The target was a DRBM domain-containing protein from Jaapia argillacea MUCL 33604, possibly a single domain of it: MPKRPTTNRTALSNLLQGRRETNLLVWEDTVVGPAHNPLWTSVVIFNDKECGRASGPTKNDAREAAAGQALQSMR

The starting binder was a nanobody, numbered here sequentially along its chain rather than by an antibody scheme: DVQLVESGGGLVQPGGSLRLSCAASGRTFSNNIMGWFRQAPGKEREFVVAIRGAGRTYDAVSLEGRFTISRDNAKNTVYLQINSLRPEDTAVYYCASSRGRYVPNVTNPSEYAYWGQGTLVTVSS

The predicted pose of the binder on its target:
């Protein structure tokens, strides 16, 4: 079967696979600006500490970039 | 003070969607932190999502963005949209509200002063 690339969001979700506490890794999202031109900011929080932050035109874009930063900081 | 009543639970197929509602009464809605927690049989209550203020939201990364919270201040109601339902989402879902505008950790159940009675979501495998 063809292998699909793993997104940063998926890779982040997989880091805690098998753990029982779902709240160790949390998204925080905010949006500003008009609905037709929003700016999303997403933060990855690990154990109550920020470990990645990015902004983008959609929530998913912001989350993908924030997850990329979080994965780098957790190495 | 604050009374929270959840509705919208039921039996759904895997891959389906469901929207839960939590009607709040009292003075807490527009300024308080609102959250959803769930408890599956034999497990501890776990954080799902929360909303602070007008649009700052929180959700567990492990839930892969399938859970979205919103609030409607005019109706004094918060909603939980659940997409791509899986059997492991089977649980009693609880709506909760903080006493004030600030809590140190939105994921901690002890930060929430008011709780609904819960609504059961069952996802058949």
């Amino acid at each position: 079967m063809p292998k699909r690339p793993t997104t940063n969001r998926t890779a982040l979700s997989n880091l805690l696979q098998g753990r029982r506490e779902t709240n160790l890794l949390v998204w925080e999202d905010t949006v500003v600006g008009p609905a037709h031109n929003p700016l999303w900011t997403s933060v990855v929080i690990f154990n109550d500490k920020e470990c990645g932050r990015a902004s983008g035109p959609t929530k998913n874009d912001a989350r993908e970039a924030a997850a990329g930063q979080a994965l780098q900081s957790m190495r | 003070d604050v009374q929270l009543v959840e509705s919208g639970g039921g039996l759904v197929q895997p891959g389906g969607s469901l929207r839960l509602s939590c009607a709040a009464s009292g003075r807490t809605f527009s300024n308080n932190i609102m959250g959803w927690f769930r408890q599956a049989p034999g497990k501890e209550r776990e954080f799902v999502v929360a909303i602070r203020g007008a649009g700052r939201t929180y959700d567990a990364v492990s839930l892969e963005g399938r859970f979205t919270i919103s609030r409607d201040n005019a109706k004094n109601t918060v909603y939980l949209q659940i997409n791509s339902l899986r059997p492991e989402d089977t649980a009693v879902y609880y709506c909760a509200s903080s006493r004030g505008r600030y809590v140190p950790n939105v994921t901690n159940p002890s930060e929430y002063a008011y709780w609904g009675q819960g609504t059961l979501v069952t996802v058949s495998s």

The site centred on a target strand running from Leu25 to Val31, with helical Thr22 and Arg63 and a loop bearing Asn47 and Asp48 nearby. The binder lay alongside the strand, its Thr57, Asp59 and Val61 making backbone hydrogen bonds to the target's Asp29, Trp27 and Leu25, respectively, while CDR3 reached toward Asp48. All structures and effects described here are predictions from a structural model, and none was verified by experiment.

The first mutant combined Gly55 to Asp in CDR2 with Thr107 to Arg in CDR3. Gly55 had only grazed the target's Asp29, and Thr107 had rested on its Val26. Introduced together, the edits improved predicted binding, and this mutant became the parent sequence. Asp55 stayed peripheral, while Arg107 lay across the target's Leu24 and Val26 and formed a salt bridge with Asp48. Arginine's long stem and positive tip plausibly suited this greasy patch beside an acid, though neither edit was tested alone.

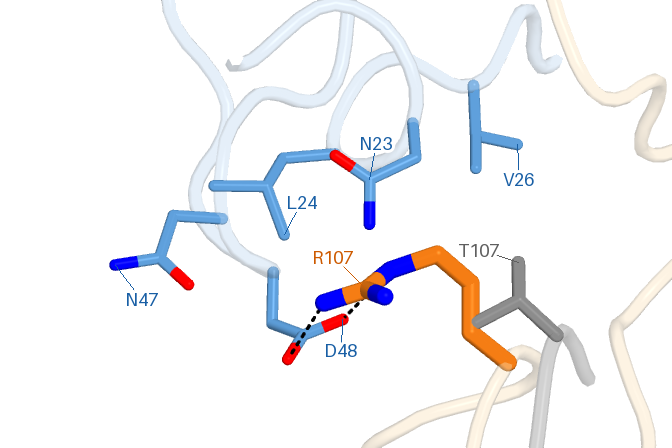
Thr107 to Arg near the target's Leu24, Val26 and Asp48, with the old side chain gray, the new one orange and target residues blue. These views use one predicted model apiece and draw its polar contacts as dashes; the text counts only contacts that most of the models share.

Next came Arg56 to Gln with Asn105 to Glu. Arg56 had touched the target's Glu28 and Thr30, pairing with the former's charge, and Asn105 had hydrogen-bonded to its Asp48. These edits yielded a much looser binder in the prediction, and the model could no longer place it reliably. Losing a positive charge and adding a negative one probably both counted against an acidic site, but their shares could not be separated.

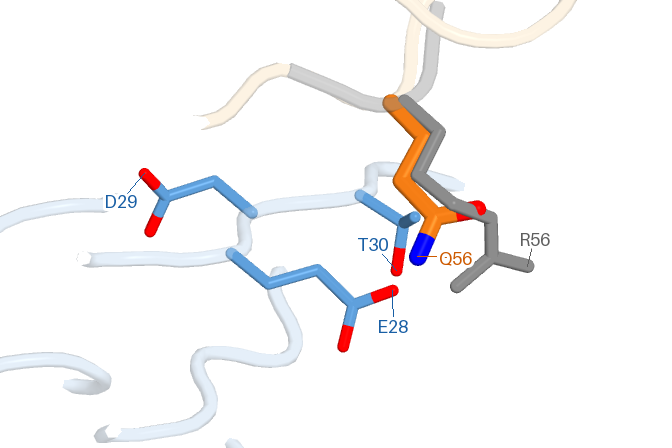
Arg56 to Gln, overlaid on the parent's pose, near the target's Glu28 and Thr30.

Another mutant paired Thr57 to Asp with Tyr58 to Asn. Thr57 had bonded to the target's Asp29 backbone, while Tyr58 had covered its Val26, Glu28 and Ile45 and hydrogen-bonded to Glu28. Modelling suggested that the binder lost much of its affinity, and no dependable complex emerged. Asparagine could hardly replace the ring's broad surface, and Asp57 would have put an acid near the target's Asp29; either might have been responsible.

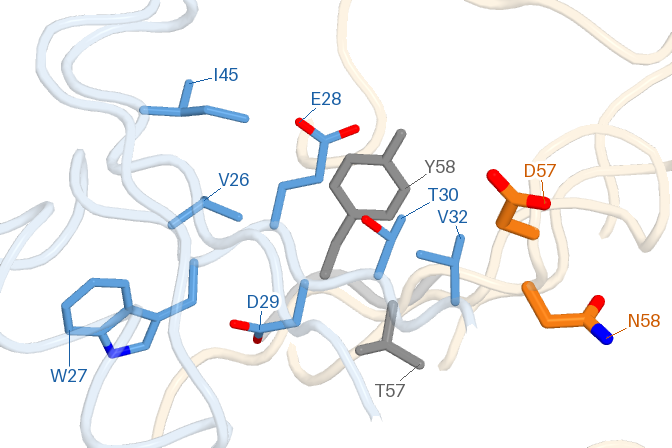
Thr57 to Asp and Tyr58 to Asn, overlaid on the parent's pose, beside the target's Val26, Glu28, Asp29 and Ile45.

Ile33 to Val in CDR1 and Asn108 to Arg in CDR3 changed two residues that had made no lasting contact with the target. Predicted binding went up, and both edits entered the parent sequence. Val33 remained out of contact, but Arg108 added a salt bridge to the target's Asp48, and Arg107 gained a hydrogen bond to its Asn47. These contacts offered a possible explanation, though an indirect contribution from Val33 could not be excluded.

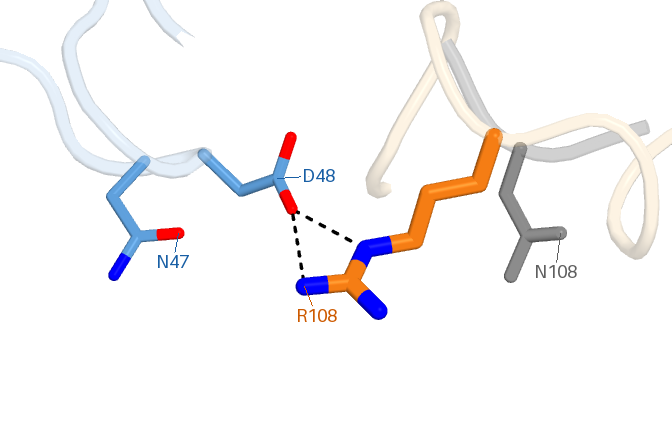
Asn108 to Arg near the target's Asn47 and Asp48.

Thr57 to Pro altered the residue whose backbone paired with the target's Asp29. This mutant's computed affinity decreased sharply, leaving no trustworthy pose. Proline has no amide hydrogen to donate and restricts the backbone, so it probably disrupted the pairing between strands.

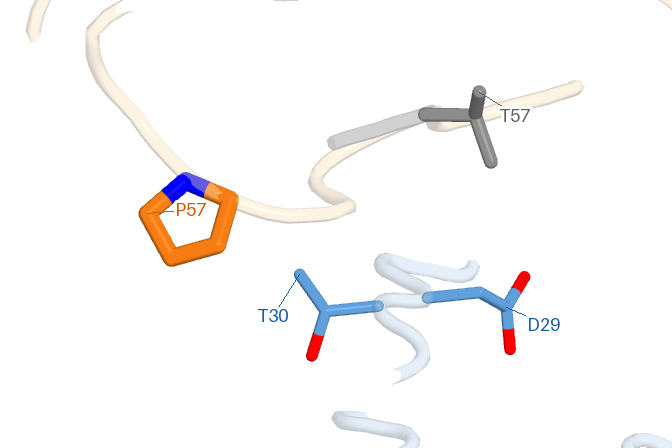
Thr57 to Pro, overlaid on the parent's pose, near the target's Asp29 and Thr30.

Asp59 to Asn removed a charge with little change in shape. Asp59 had packed against the target's Trp27, bonded to its backbone and formed a salt bridge with Arg63, despite sitting near the like charge of Asp29. Relative to the parent sequence, the mutant was predicted to bind far worse, and its placement became uncertain. In this arrangement, attraction to Arg63 apparently outweighed any repulsion from Asp29.

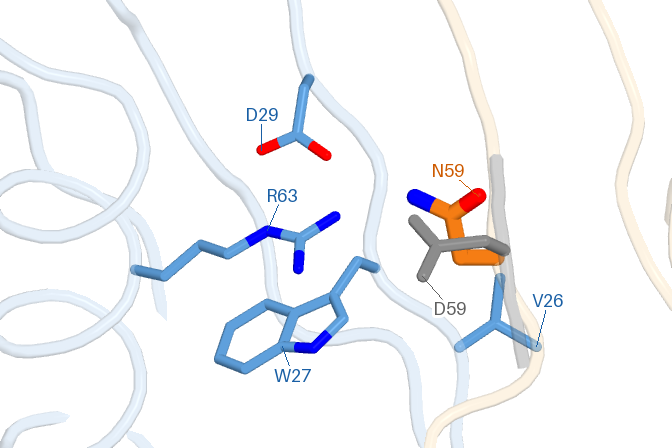
Asp59 to Asn, overlaid on the parent's pose, near the target's Trp27, Asp29 and Arg63.

Asn105 to Arg changed a CDR3 residue that by then simply leaned on the target's Asp48. The edit improved modelled binding and was carried forward. Arg105 also leaned on Asp48, without a salt bridge, while Tyr58 lost its hydrogen bond to the target's Glu28 and Asp59 its packing on Trp27. The contacts therefore did not explain the gain. General attraction to the acidic loop might have, which would also fit the poor showing of the mutant containing Glu105.

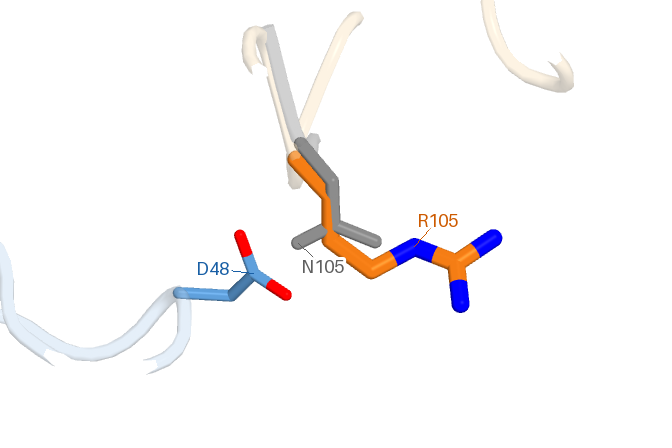
Asn105 to Arg beside the target's Asp48.

Asp55 to Leu replaced a residue that had just brushed the target's Asp29, Thr30 and Val31. It yielded a binder predicted to be about equivalent to the parent sequence, which was retained. Leu55 settled against Val31, and Arg56 exchanged packing on Thr30 for a hydrogen bond. A small hydrophobic contact at the edge of the site seemed to add little.

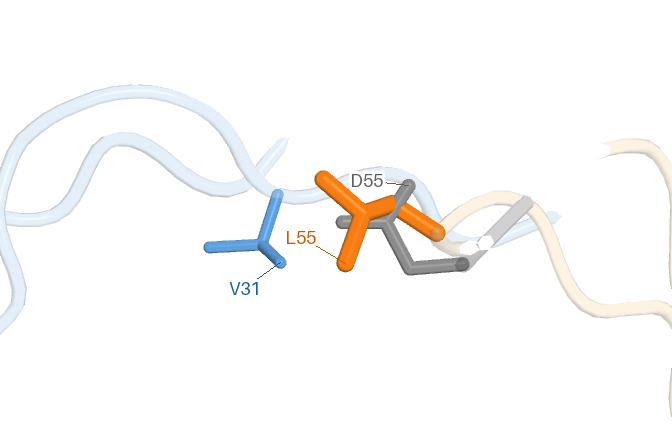
Asp55 to Leu beside the target's Val31.

The following mutant combined Asp55 to Gly with Arg107 to Val. Asp55 had been marginal, whereas Arg107 had spanned the target's Leu24, Val26, Asn47 and Asp48. Modelling suggested a large loss of affinity. Val107 reached only Val26, Gly55 skimmed Asp29, and Arg56 lost its salt bridge to the target's Glu28. Removing Arg107's reach and charge was the likelier cause, although glycine's flexibility may have contributed.

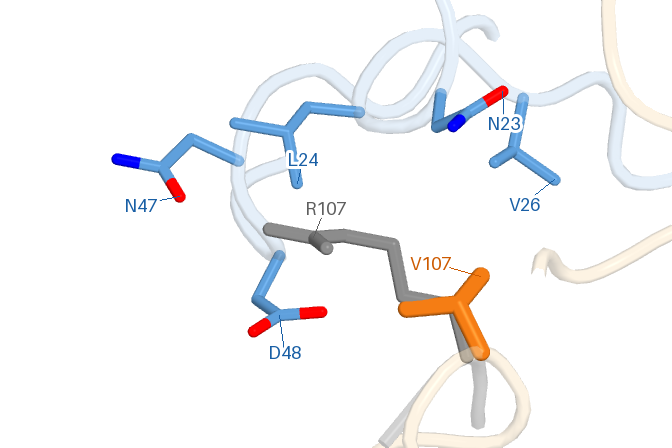
Arg107 to Val near the target's Leu24, Val26, Asn47 and Asp48.

Arg108 to Ser shortened a side chain that had formed a salt bridge with the target's Asp48. Predicted binding stayed put, as did the parent sequence. Ser108 made no persistent contact, and Arg107 stopped packing on Asp48 but kept its own salt bridge. With Arg105 now also present, the charge at 108 may have been redundant, a reminder that a residue's worth can depend on its neighbours.

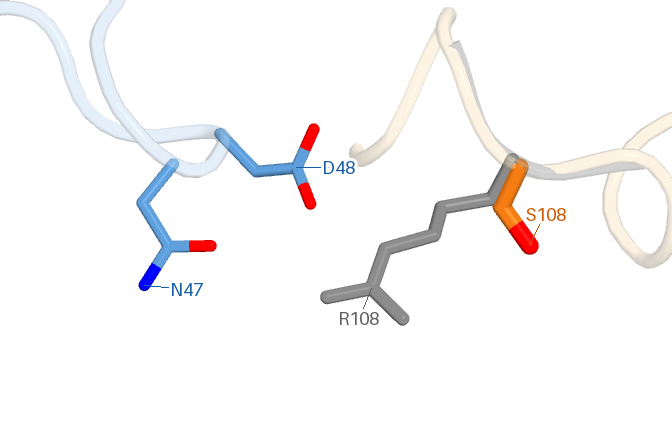
Arg108 to Ser near the target's Asn47 and Asp48.

Arg56 to Phe put a ring where arginine had lain over the target's Glu28 and Thr30 and paired with Glu28's charge. Computed affinity was roughly maintained, and the edit was not adopted. Phe56 covered the same residues without the salt bridge, while Asp55 gained a backbone hydrogen bond to Thr30 and Tyr58 regained its bond to Glu28. Positive charge at 56 thus looked dispensable, casting more suspicion on Glu105 in the earlier mutant containing Gln56.

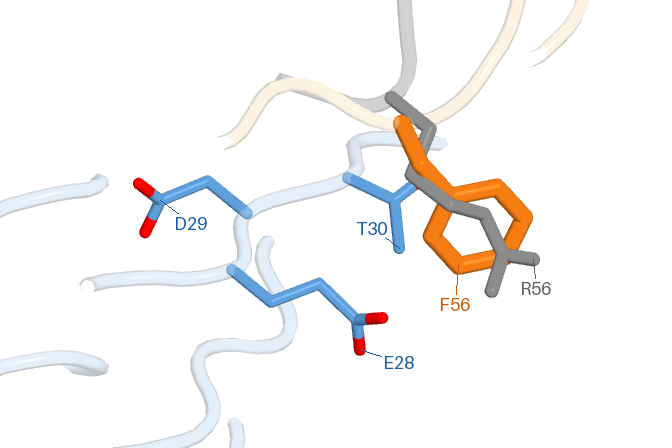
Arg56 to Phe beside the target's Glu28 and Thr30.

Tyr58 to Leu came with Asp59 to Glu. Tyr58 had covered the target's Val26, Glu28 and Ile45, and Asp59 had engaged its Trp27 backbone and Arg63. Relative to the parent sequence, predicted binding was far worse. Glu59 preserved both interactions, but Leu58 no longer reached Ile45, and Arg107 lost its hydrogen bond to the target's Asn47. A new salt bridge from the binder's Arg52 to Glu28 evidently did not compensate. The missing ring was a reasonable suspect, though the longer acid might also have disturbed the fit.

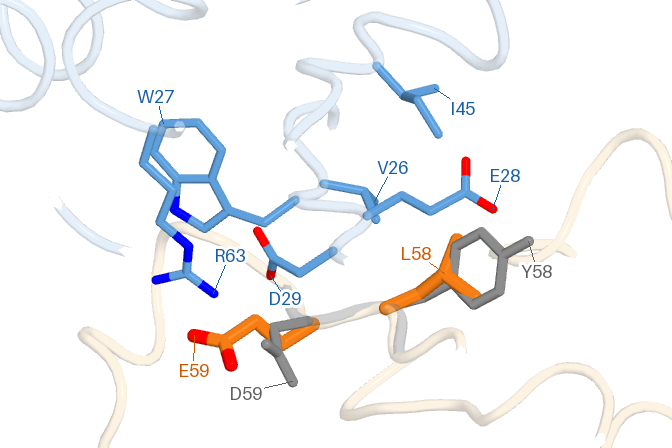
Tyr58 to Leu and Asp59 to Glu near the target's Val26, Trp27, Glu28, Ile45 and Arg63.

Arg52 to Ser in CDR2 and Tyr112 to Trp in CDR3 involved residues with no stable target contacts in the parent sequence. Together they had essentially no effect on predicted binding and were left behind. Neither replacement engaged the target, which probably explained the tolerance.

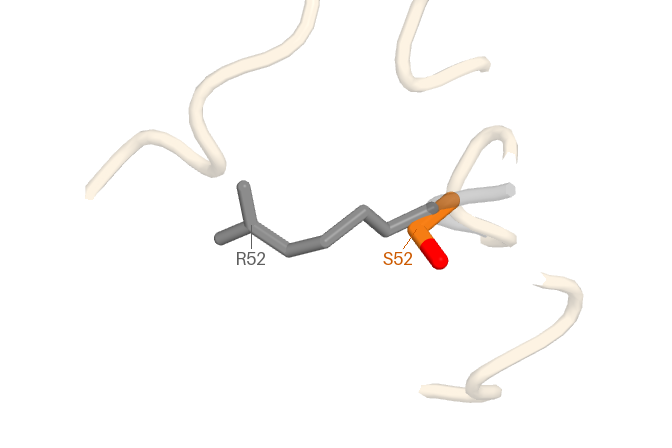
Arg52 to Ser, with no target residue close enough to be drawn.

Arg56 to Ser was then paired with Asp59 to Trp, changing the residues that had formed salt bridges with the target's Glu28 and Arg63, respectively. The edits yielded a binder modelled as comparable to the parent sequence, which stayed in place. The strand pairing had shifted, however. Tyr58 took over Thr57's backbone bond to the target's Asp29, Ser56 bonded to the Val31 backbone, and Trp59 assumed Tyr58's old place over Val26 and Glu28. This alternative arrangement may explain why losing the acid was tolerated here but not with Asn59. Notably, an aromatic ring still covered the same patch.

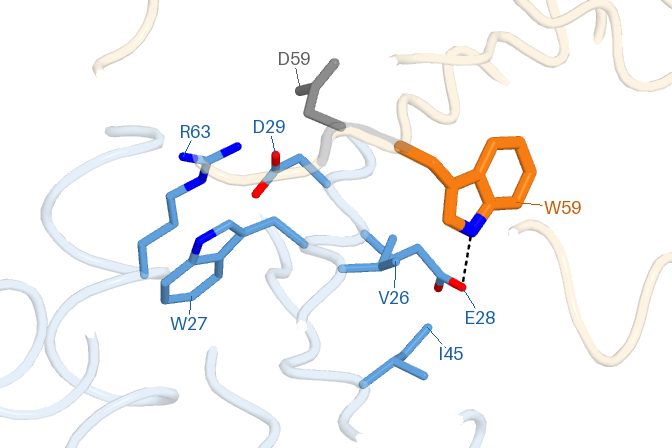
Asp59 to Trp near the target's Val26, Trp27, Glu28 and Arg63.

Asp55 to Phe placed a bulky side chain where aspartate had lightly touched the target's Asp29 through Val31. Modelling suggested that the binder retained about the same affinity, and the parent sequence was kept. Phe55 rested on Val31 and formed a backbone hydrogen bond with it. As with leucine, extra contact at this rim seemed to bring no net benefit.

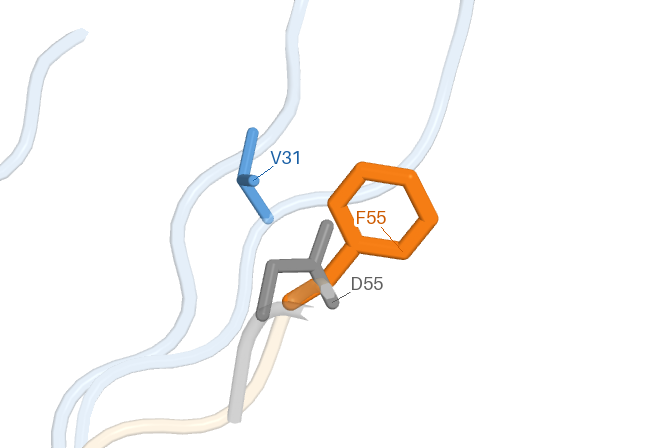
Asp55 to Phe beside the target's Val31.

Pro104 to Arg changed a CDR3 residue that had scarcely reached the target's Asp48. Predicted binding held level, and the edit was not kept. Arg104 found no consistent partner, suggesting that added positive charge helped only when suitably placed.

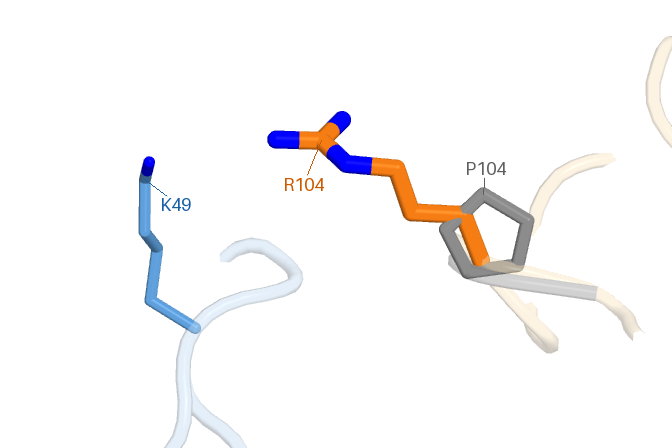
Pro104 to Arg near the target's Lys49.

The best design overall carried Ile33 to Val, Gly55 to Asp, Asn105 to Arg, Thr107 to Arg and Asn108 to Arg. It was predicted to bind far better than the starting nanobody, with a confidently modelled interface: DVQLVESGGGLVQPGGSLRLSCAASGRTFSNNVMGWFRQAPGKEREFVVAIRGADRTYDAVSLEGRFTISRDNAKNTVYLQINSLRPEDTAVYYCASSRGRYVPRVRRPSEYAYWGQGTLVTVSS

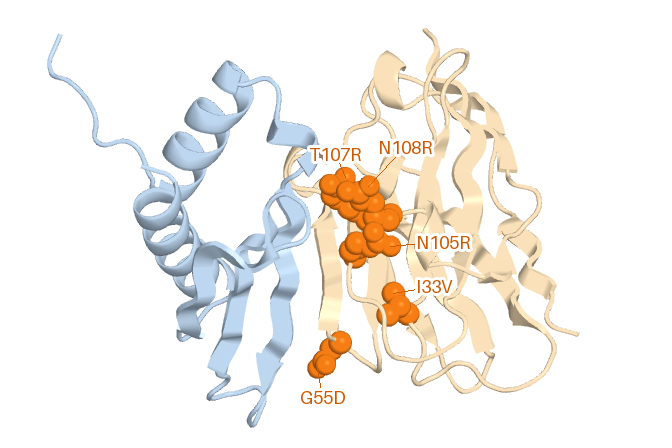
The final complex, with the target pale blue, the binder pale orange and side chains that differ from the start shown as orange spheres.

For this target, the predictions favored a binder that paired its backbone with the target's Leu25, Trp27 and Asp29, here through Val61, Asp59 and Thr57. They favored an aromatic ring over the target's Val26 and Glu28, supplied by Tyr58, and, unless the pairing shifted, aspartate at binder position 59 facing Arg63. Around the target's Asp48 they favored long, positive side chains, particularly Arg105 and probably Arg107, which also covered Leu24 and Val26. Binder positions 55, 56 and 108 tolerated quite different side chains. The models argued against proline at 57 and asparagine at 59 and, less certainly because the edits came in pairs, against acids at 57 or 105, a smaller nonaromatic residue at 58 and a short side chain at 107.